# Mutating a nanobody against a barstar family protein

The starting design was a nanobody (VHH) that sat side-on against a barstar family protein from Cypionkella sp., using much of its framework as well as its CDR loops. All complexes described here were modelled, so the binding outcomes are predictions rather than measurements.

Target sequence: MKTQADIQATRPAIQIEIKGASISSIAGFYREINRVFMAGEDWVLGDSLDALSDMLYGGYGVAAGGGAVVILWSDMAQSRAALGVEATRGWLLAKLNTPGKFDRVAVQAQLDALERGDGPSYFAIIESIFAEHPRFQIVQA

Starting nanobody: EVQLVESGGGLVQTGDSLRLSCAASGSTSGINAMAWFRQAPGKQRELVARVSNDGGTRYADFAKVRFTISRDTAKQTVYLQMSSLRPEDTAVYYCAVLKDYRAYWGQGTQVTVSS

A model of the two together, with the target as the first chain:
Amino acid sequence: MKTQADIQATRPAIQIEIKGASISSIAGFYREINRVFMAGEDWVLGDSLDALSDMLYGGYGVAAGGGAVVILWSDMAQSRAALGVEATRGWLLAKLNTPGKFDRVAVQAQLDALERGDGPSYFAIIESIFAEHPRFQIVQA
Amino acid sequence: EVQLVESGGGLVQTGDSLRLSCAASGSTSGINAMAWFRQAPGKQRELVARVSNDGGTRYADFAKVRFTISRDTAKQTVYLQMSSLRPEDTAVYYCAVLKDYRAYWGQGTQVTVSS
């Protein structure tokens, strides 16, 4: 019989891989997220940062249950570049071109900060969302 | 087990308001959050809004202007007040409850917004 110390020293975690080289756009990021996190579900998670945050909050997909998750993010530098300032600008401009749907003052402020170099890229926002959920640990590979 | 009963959906005109309700019953201890999602035909399912036990809320960007989520903790009921409805809000709206790290889903209520 294994000792209590042996059991506590080996804490299993779910290990998954985000294939960063396959992420060439914001839409591509959500395709990879759905492929990796939502494979066991019979529905598809919508393409938004709020949906990502909600998924990591828990209850469905890989996030169901309370266990730790180790995420191997291969080619993460490619993902960071693909979701950089240009992609972020395009995303914010698309929101501004959709009258009445989004808080235009907040979106404009976000765009202004991005253009000054003071605002986060889409990738940086993704990183901050994962950081809010410490059970998910990203390992750059 | 948690049972969810949704109500308040229907056919309305552009500009109208609707209030969706979802009552949770059964084993309701340990509910951490209640939420609304929606899914239009041929589209992905997307978060509309979530309210947690501490009263904190999170809204999808498209919902922040026109929708309000609230919770009556005594009744274990979540509401979604929708205003200035548009045809693109047409969808099945699903109530969800997070309990013990697991989501429980309602059957959905149809909201149809005509021009």

Numbering runs sequentially along each chain, not by an antibody scheme. All mutations were in the nanobody, and each variant was compared with its parent, the best design up to that point.

In CDR2, Arg50 and Arg58 formed salt bridges with target Asp54 and Asp50, respectively, while framework Leu47 lay against those same aspartates. Ala33 in CDR1 and Leu98 in CDR3 met target Tyr57. Further along CDR3, Tyr101 and Ala103 made backbone hydrogen bonds with target Gly65 and Gly59.

Framework residues Phe37, Gln44, Arg45 and Trp105 covered target Tyr60 and the loop from Trp43 to Asp47. The nanobody's Asp61 paired with target Lys95 but also sat near the like charge of target Asp50.

## Arg50 to Asn and Arg58 to Asn

Changing both CDR2 arginines to Asn made the modelled interface deteriorate sharply. In the parent they had paired with target Asp54 and Asp50 and rested against Tyr57 and Ser53, whereas the variant had no reliable pose. Asn is short and neutral, so it probably could not replace the reach or charge of Arg at this acidic helix.

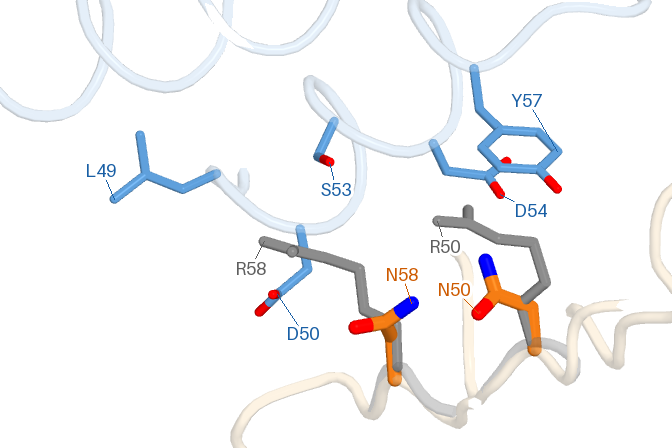
Arg50 to Asn and Arg58 to Asn laid onto the parent's pose, with old side chains gray, new ones orange, and target residues including Asp50, Asp54 and Tyr57 blue. Each close-up shows one of several predicted models, with close polar atoms joined by dashes; the description keeps to bonds found in a majority of the models.

## Arg50 to Leu and Leu98 to Gln

A large deterioration followed Arg50 to Leu with Leu98 to Gln, and the nanobody could not be placed with confidence. Leu cannot form the salt bridge to target Asp54, and Gln put a polar amide where a hydrophobic side chain had met target Tyr57. Either could have been responsible.

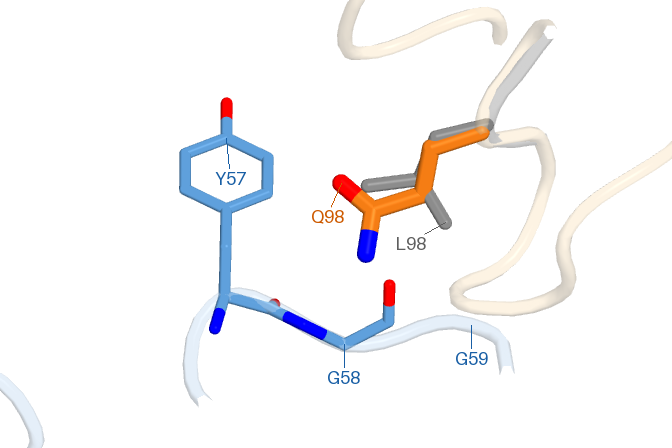
Leu98 to Gln overlaid on the parent's pose, beside target Tyr57, Gly58 and Gly59.

## Arg50 to Glu and Tyr59 to Asn

With Arg50 to Glu and Tyr59 to Asn, both in CDR2, the modelled interface deteriorated badly. No dependable pose emerged. Tyr59 had only grazed target Asp50, so the likelier cause was the charge reversal, which would set a carboxylate opposite target Asp54.

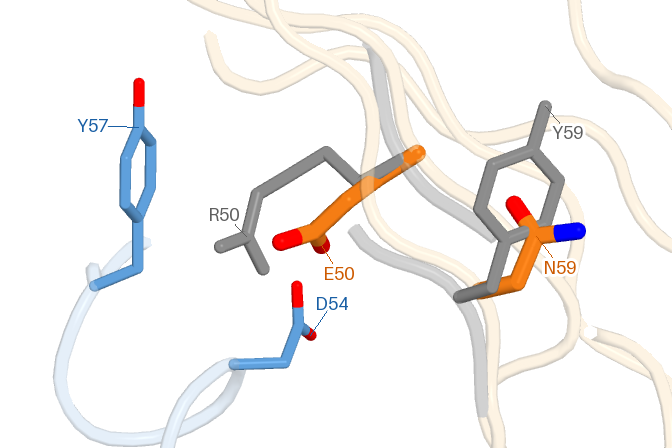
Arg50 to Glu and Tyr59 to Asn on the parent's pose, with target Asp54 and Tyr57.

## Tyr59 to Ser and Tyr101 to Asn

Combining Tyr59 to Ser with Tyr101 to Asn improved the modelled interface, and this variant became the parent. Ser59 remained at the fringe of target Asp50. In CDR3, Asn101 kept the backbone hydrogen bond to target Gly65 and the packing against Gly65 and Gly66. Those contacts evidently needed no aromatic ring, but they did not explain the gain.

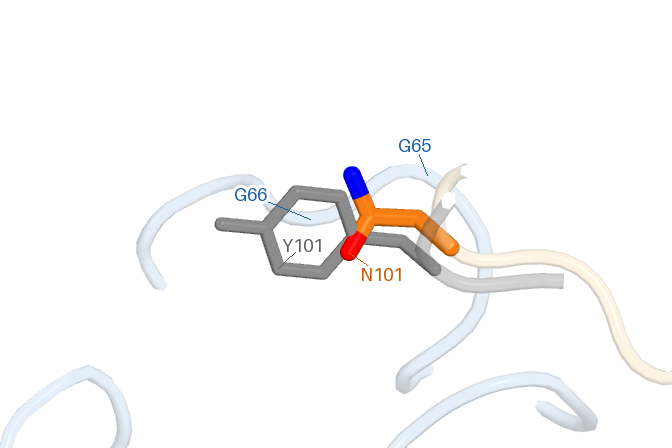
Tyr101 to Asn beside target Gly65 and Gly66.

## Asn101 to Ile and Ala103 to Gly

The modelled interface deteriorated greatly when CDR3 took Asn101 to Ile and Ala103 to Gly. These positions had bonded to the backbone of target Gly65 and Gly59, and the variant found no convincing placement. A branched Ile or a flexible Gly may have disturbed the loop shape behind that pairing.

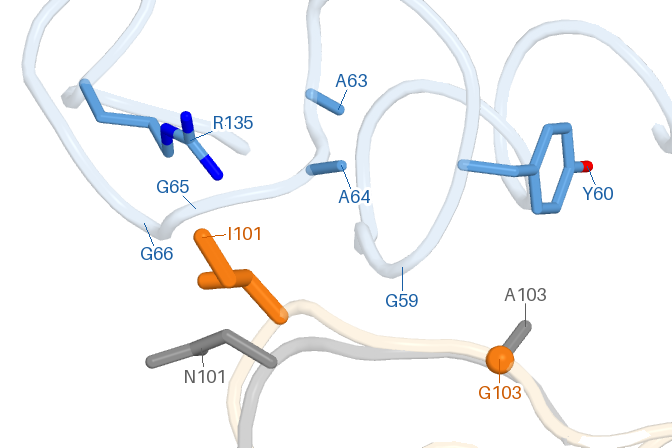
Asn101 to Ile and Ala103 to Gly on the parent's pose, near target Gly59, Tyr60, Gly65 and Gly66.

## Ser59 to Thr and Arg102 to Met

Ser59 to Thr with Arg102 to Met caused a steep deterioration and left the pose uncertain. In the parent, Ser59 had scarcely reached target Asp50, and Arg102 in CDR3 had only brushed target Gly59. Such marginal contacts did not account for the result.

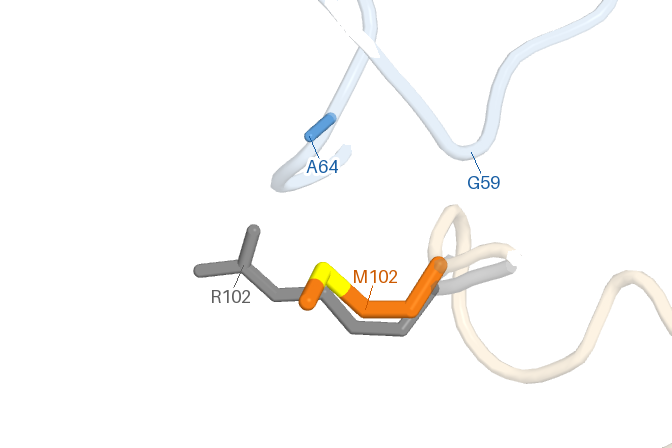
Arg102 to Met superimposed on the parent's pose, with target Gly59 and Ala64.

## Ala33 to Tyr and Asn101 to Leu

Pairing Ala33 to Tyr with Asn101 to Leu made the modelled interface deteriorate severely. Tyr33 still met target Tyr57 and added a hydrogen bond to Asp54. However, Leu101 lost the backbone bond to target Gly65 and only skimmed that loop, while the nanobody's Arg58 came off target Ser53. The new hydrogen bond apparently did not offset these losses.

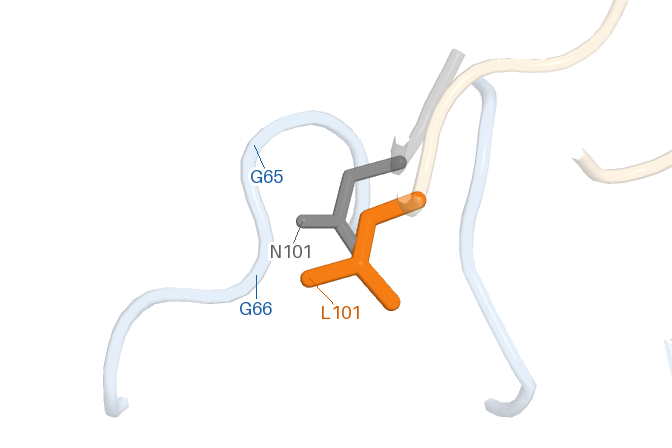
Asn101 to Leu next to target Gly65 and Gly66.

## Ala33 to Phe

Ala33 to Phe alone produced a large deterioration. The small Ala had fitted against target Tyr57, and with Phe there was no trustworthy pose. Together with the Tyr variant, this suggested that an aromatic ring was hard to accommodate at this CDR1 position.

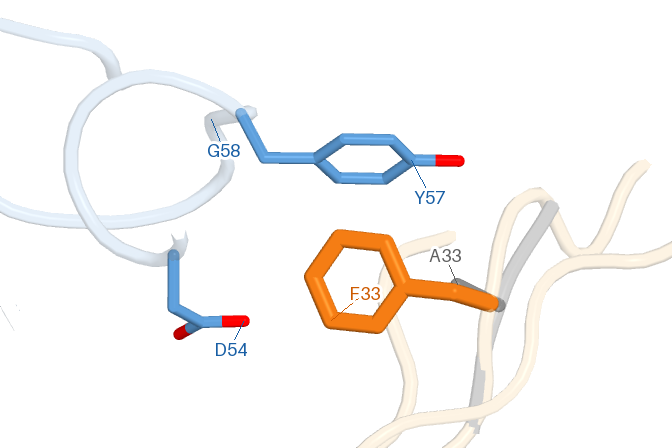
Ala33 to Phe on the parent's pose, among target Asp54, Tyr57 and Gly58.

## Ser59 to Ile and Arg102 to Ser

With Ser59 to Ile and Arg102 to Ser, the modelled interface improved greatly, and both mutations were carried forward. The new residues still made only glancing contact with target Asp50 and Gly59, respectively. Elsewhere, the nanobody's Asp61 no longer sat close to target Asp50. Relief of that repulsion may have helped, though neither mutation could be credited separately.

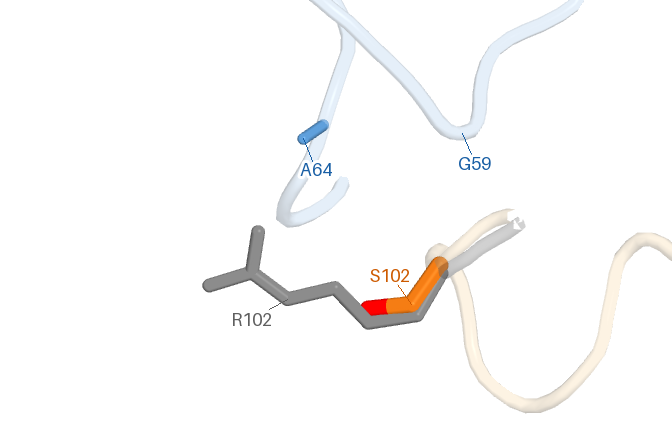
Arg102 to Ser near target Gly59 and Ala64.

## Arg58 to Ile and Ser102 to Glu

Against the new parent, Arg58 to Ile plus Ser102 to Glu brought a sharp deterioration, with no settled pose. Arg58 had supplied a salt bridge to target Asp50 and a hydrogen bond to Ser53, neither of which an Ile side chain can make. Glu102 also added negative charge, though at a peripheral position.

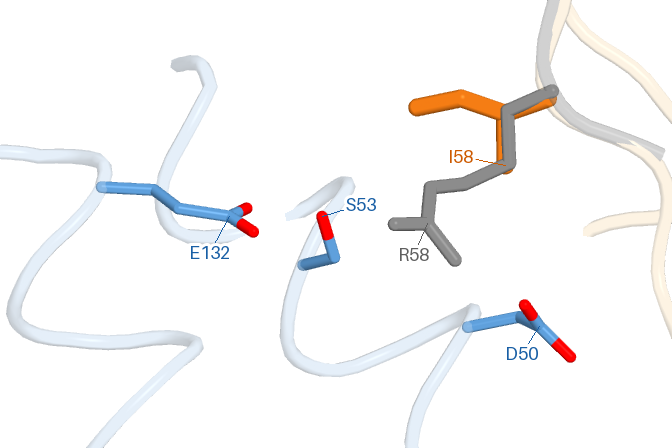
Arg58 to Ile overlaid on the parent's pose, with target Asp50, Ser53 and Glu132.

## Arg50 to Tyr and Ser102 to His

The modelled interface deteriorated heavily after Arg50 to Tyr and Ser102 to His, and the variant could not be positioned reliably. Ser102 had hardly met target Gly59, so the missing salt bridge from Arg50 to target Asp54 seemed the more plausible cause.

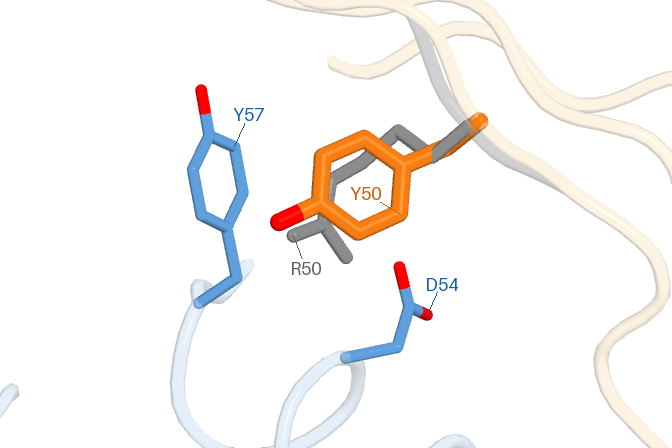
Arg50 to Tyr on the parent's pose, beside target Asp54 and Tyr57.

## Arg50 to Tyr and Ile59 to Val

Arg50 to Tyr, this time with Ile59 to Val, again gave a large deterioration and no credible pose. Val merely trimmed a side chain at the edge of target Asp50. That strengthened the inference that target Asp54 favored a positive partner at nanobody position 50, although Arg50 was never mutated alone.

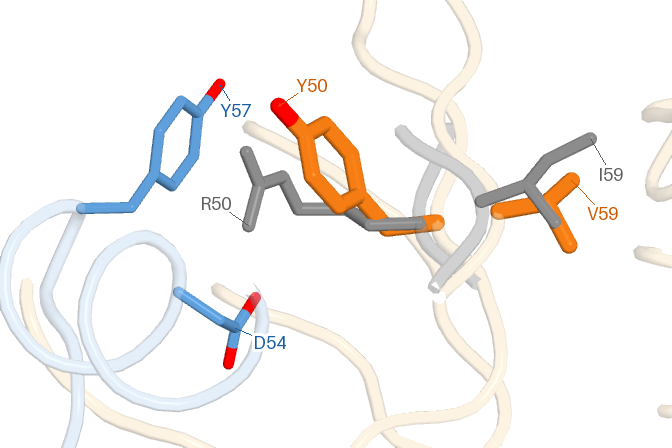
Arg50 to Tyr and Ile59 to Val laid onto the parent's pose, with target Asp54 and Tyr57.

## Ala33 to Ser and Ala103 to Leu

The modelled interface held roughly steady with Ala33 to Ser and Ala103 to Leu, so the parent was retained. Ser33 drew back from target Tyr57. Leu103 kept the backbone bond to target Gly59 and leaned on Tyr60.

Elsewhere in the nanobody, Phe37 gained contact with target Trp43, Arg58 switched its salt bridge from target Asp50 to Asp54, and Asn101 lost its hold on target Gly65. These gains and losses may have cancelled.

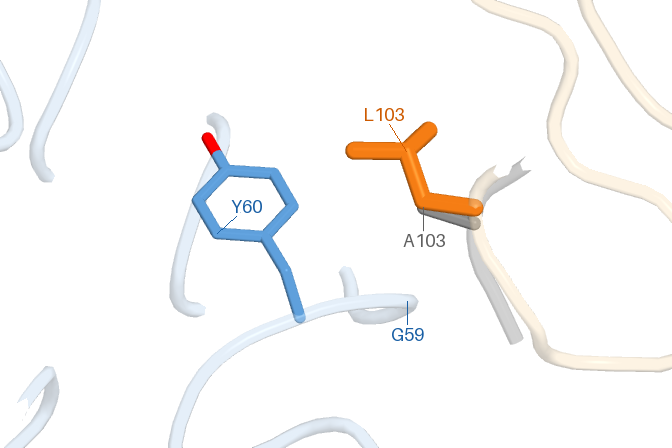
Ala103 to Leu beside target Gly59 and Tyr60.

## Asn32 to Trp and Asn101 to Thr

Asn32 to Trp with Asn101 to Thr made the modelled interface deteriorate drastically, leaving the pose in doubt. Asn32 in CDR1 had only grazed target Tyr57, whereas Asn101 had bonded to the backbone of target Gly65. The bulk of Trp or the branching of Thr could each have distorted its loop.

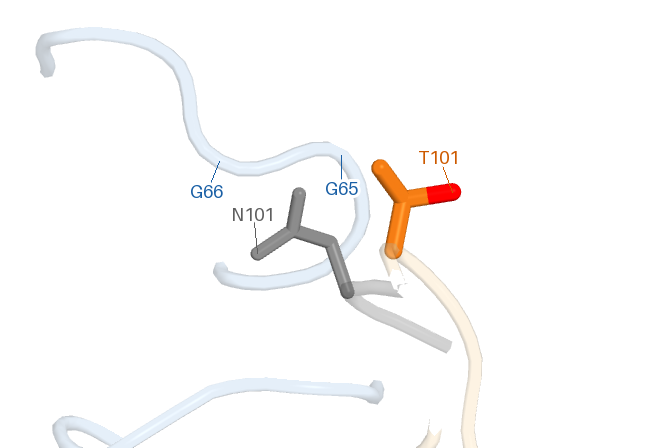
Asn101 to Thr on the parent's pose, near target Gly65 and Gly66.

## Ser52 to Phe

Ser52 to Phe alone improved the modelled interface and gave the next parent. Ser at this CDR2 position had barely reached target Tyr57, but Phe rested against it, plausibly supplying favorable aromatic packing.

The surrounding contacts shifted too. The nanobody's Ala33 and Arg50 came off target Tyr57, while Phe37 gained target Trp43 and Leu47 gained target Ala51. Its Arg58 now formed a salt bridge with target Asp54 instead of Asp50.

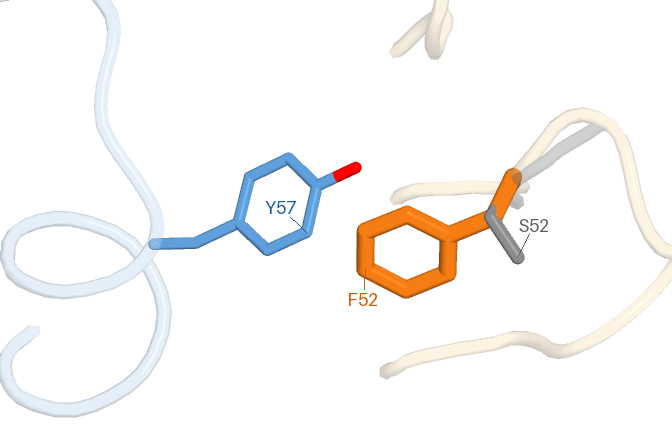
Ser52 to Phe beside target Tyr57.

## Arg58 to Ala and Ser102 to Arg

A large deterioration came with Arg58 to Ala and Ser102 to Arg. Arg58 had spanned target Asp50, Ser53 and Asp54, but Ala made no lasting contact, and the nanobody's Arg50 also lost its packing against Asp54. Arg102 only brushed target Gly59, which suggested that a positive charge there could not replace one facing the acidic helix.

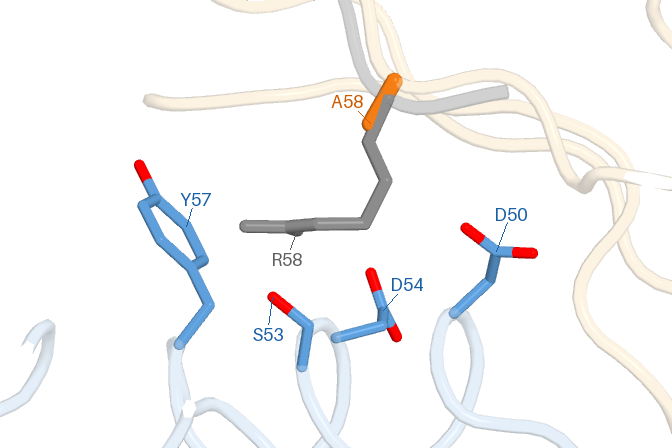
Arg58 to Ala with target Asp50, Ser53, Asp54 and Tyr57.

## Phe52 to Asp and Ala103 to Asn

After Phe52 to Asp and Ala103 to Asn, the modelled interface deteriorated sharply. Asp52 made little contact with target Tyr57, and the contacts with target Trp43 and Ala51 that had arrived with Phe52 disappeared. Asn103 kept the backbone bond to target Gly59 and the contact with Tyr60. Exchanging an aromatic ring for a carboxylate near an acidic helix was therefore the likelier cause.

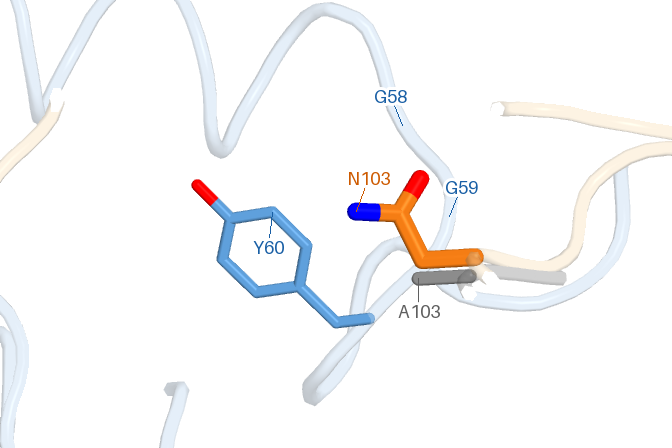
Ala103 to Asn near target Gly58, Gly59 and Tyr60.

## The resulting design and the target's preferences

The best design overall was the parent produced by Ser52 to Phe. Relative to the start it also carried Tyr59 to Ile, Tyr101 to Asn and Arg102 to Ser. Its modelled interface had improved greatly and was predicted with confidence.

Final nanobody: EVQLVESGGGLVQTGDSLRLSCAASGSTSGINAMAWFRQAPGKQRELVARVFNDGGTRIADFAKVRFTISRDTAKQTVYLQMSSLRPEDTAVYYCAVLKDNSAYWGQGTQVTVSS

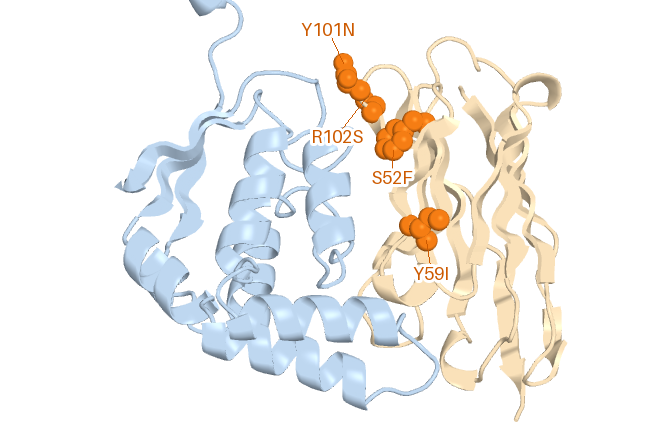
The whole final complex, with the target pale blue, the nanobody pale orange and the side chains that differ from the start as orange spheres.

The predictions favored long, positive side chains at nanobody positions 50 and 58, facing the target's Asp50 and Asp54 patch. Around target Tyr57 they favored aromatic Phe52, alongside a small residue at nanobody position 33 and the retained hydrophobic Leu98.

The target's glycine-rich loop was engaged largely through backbone hydrogen bonds from the nanobody's Asn101 and Ala103, with Leu tolerated at 103 in one pairing. Ile59 and Ser102 were favored together despite little direct contact. Framework Phe37, Gln44, Arg45, Leu47, Asp61, Phe62, Val65 and Trp105 supplied the rest of the interface, but none was varied.

The predictions argued against removing either CDR2 arginine or placing an aromatic ring at position 33. Asp at 52, Gly at 103, and Ile, Leu or Thr at 101 also looked best avoided, though each was seen only alongside another mutation.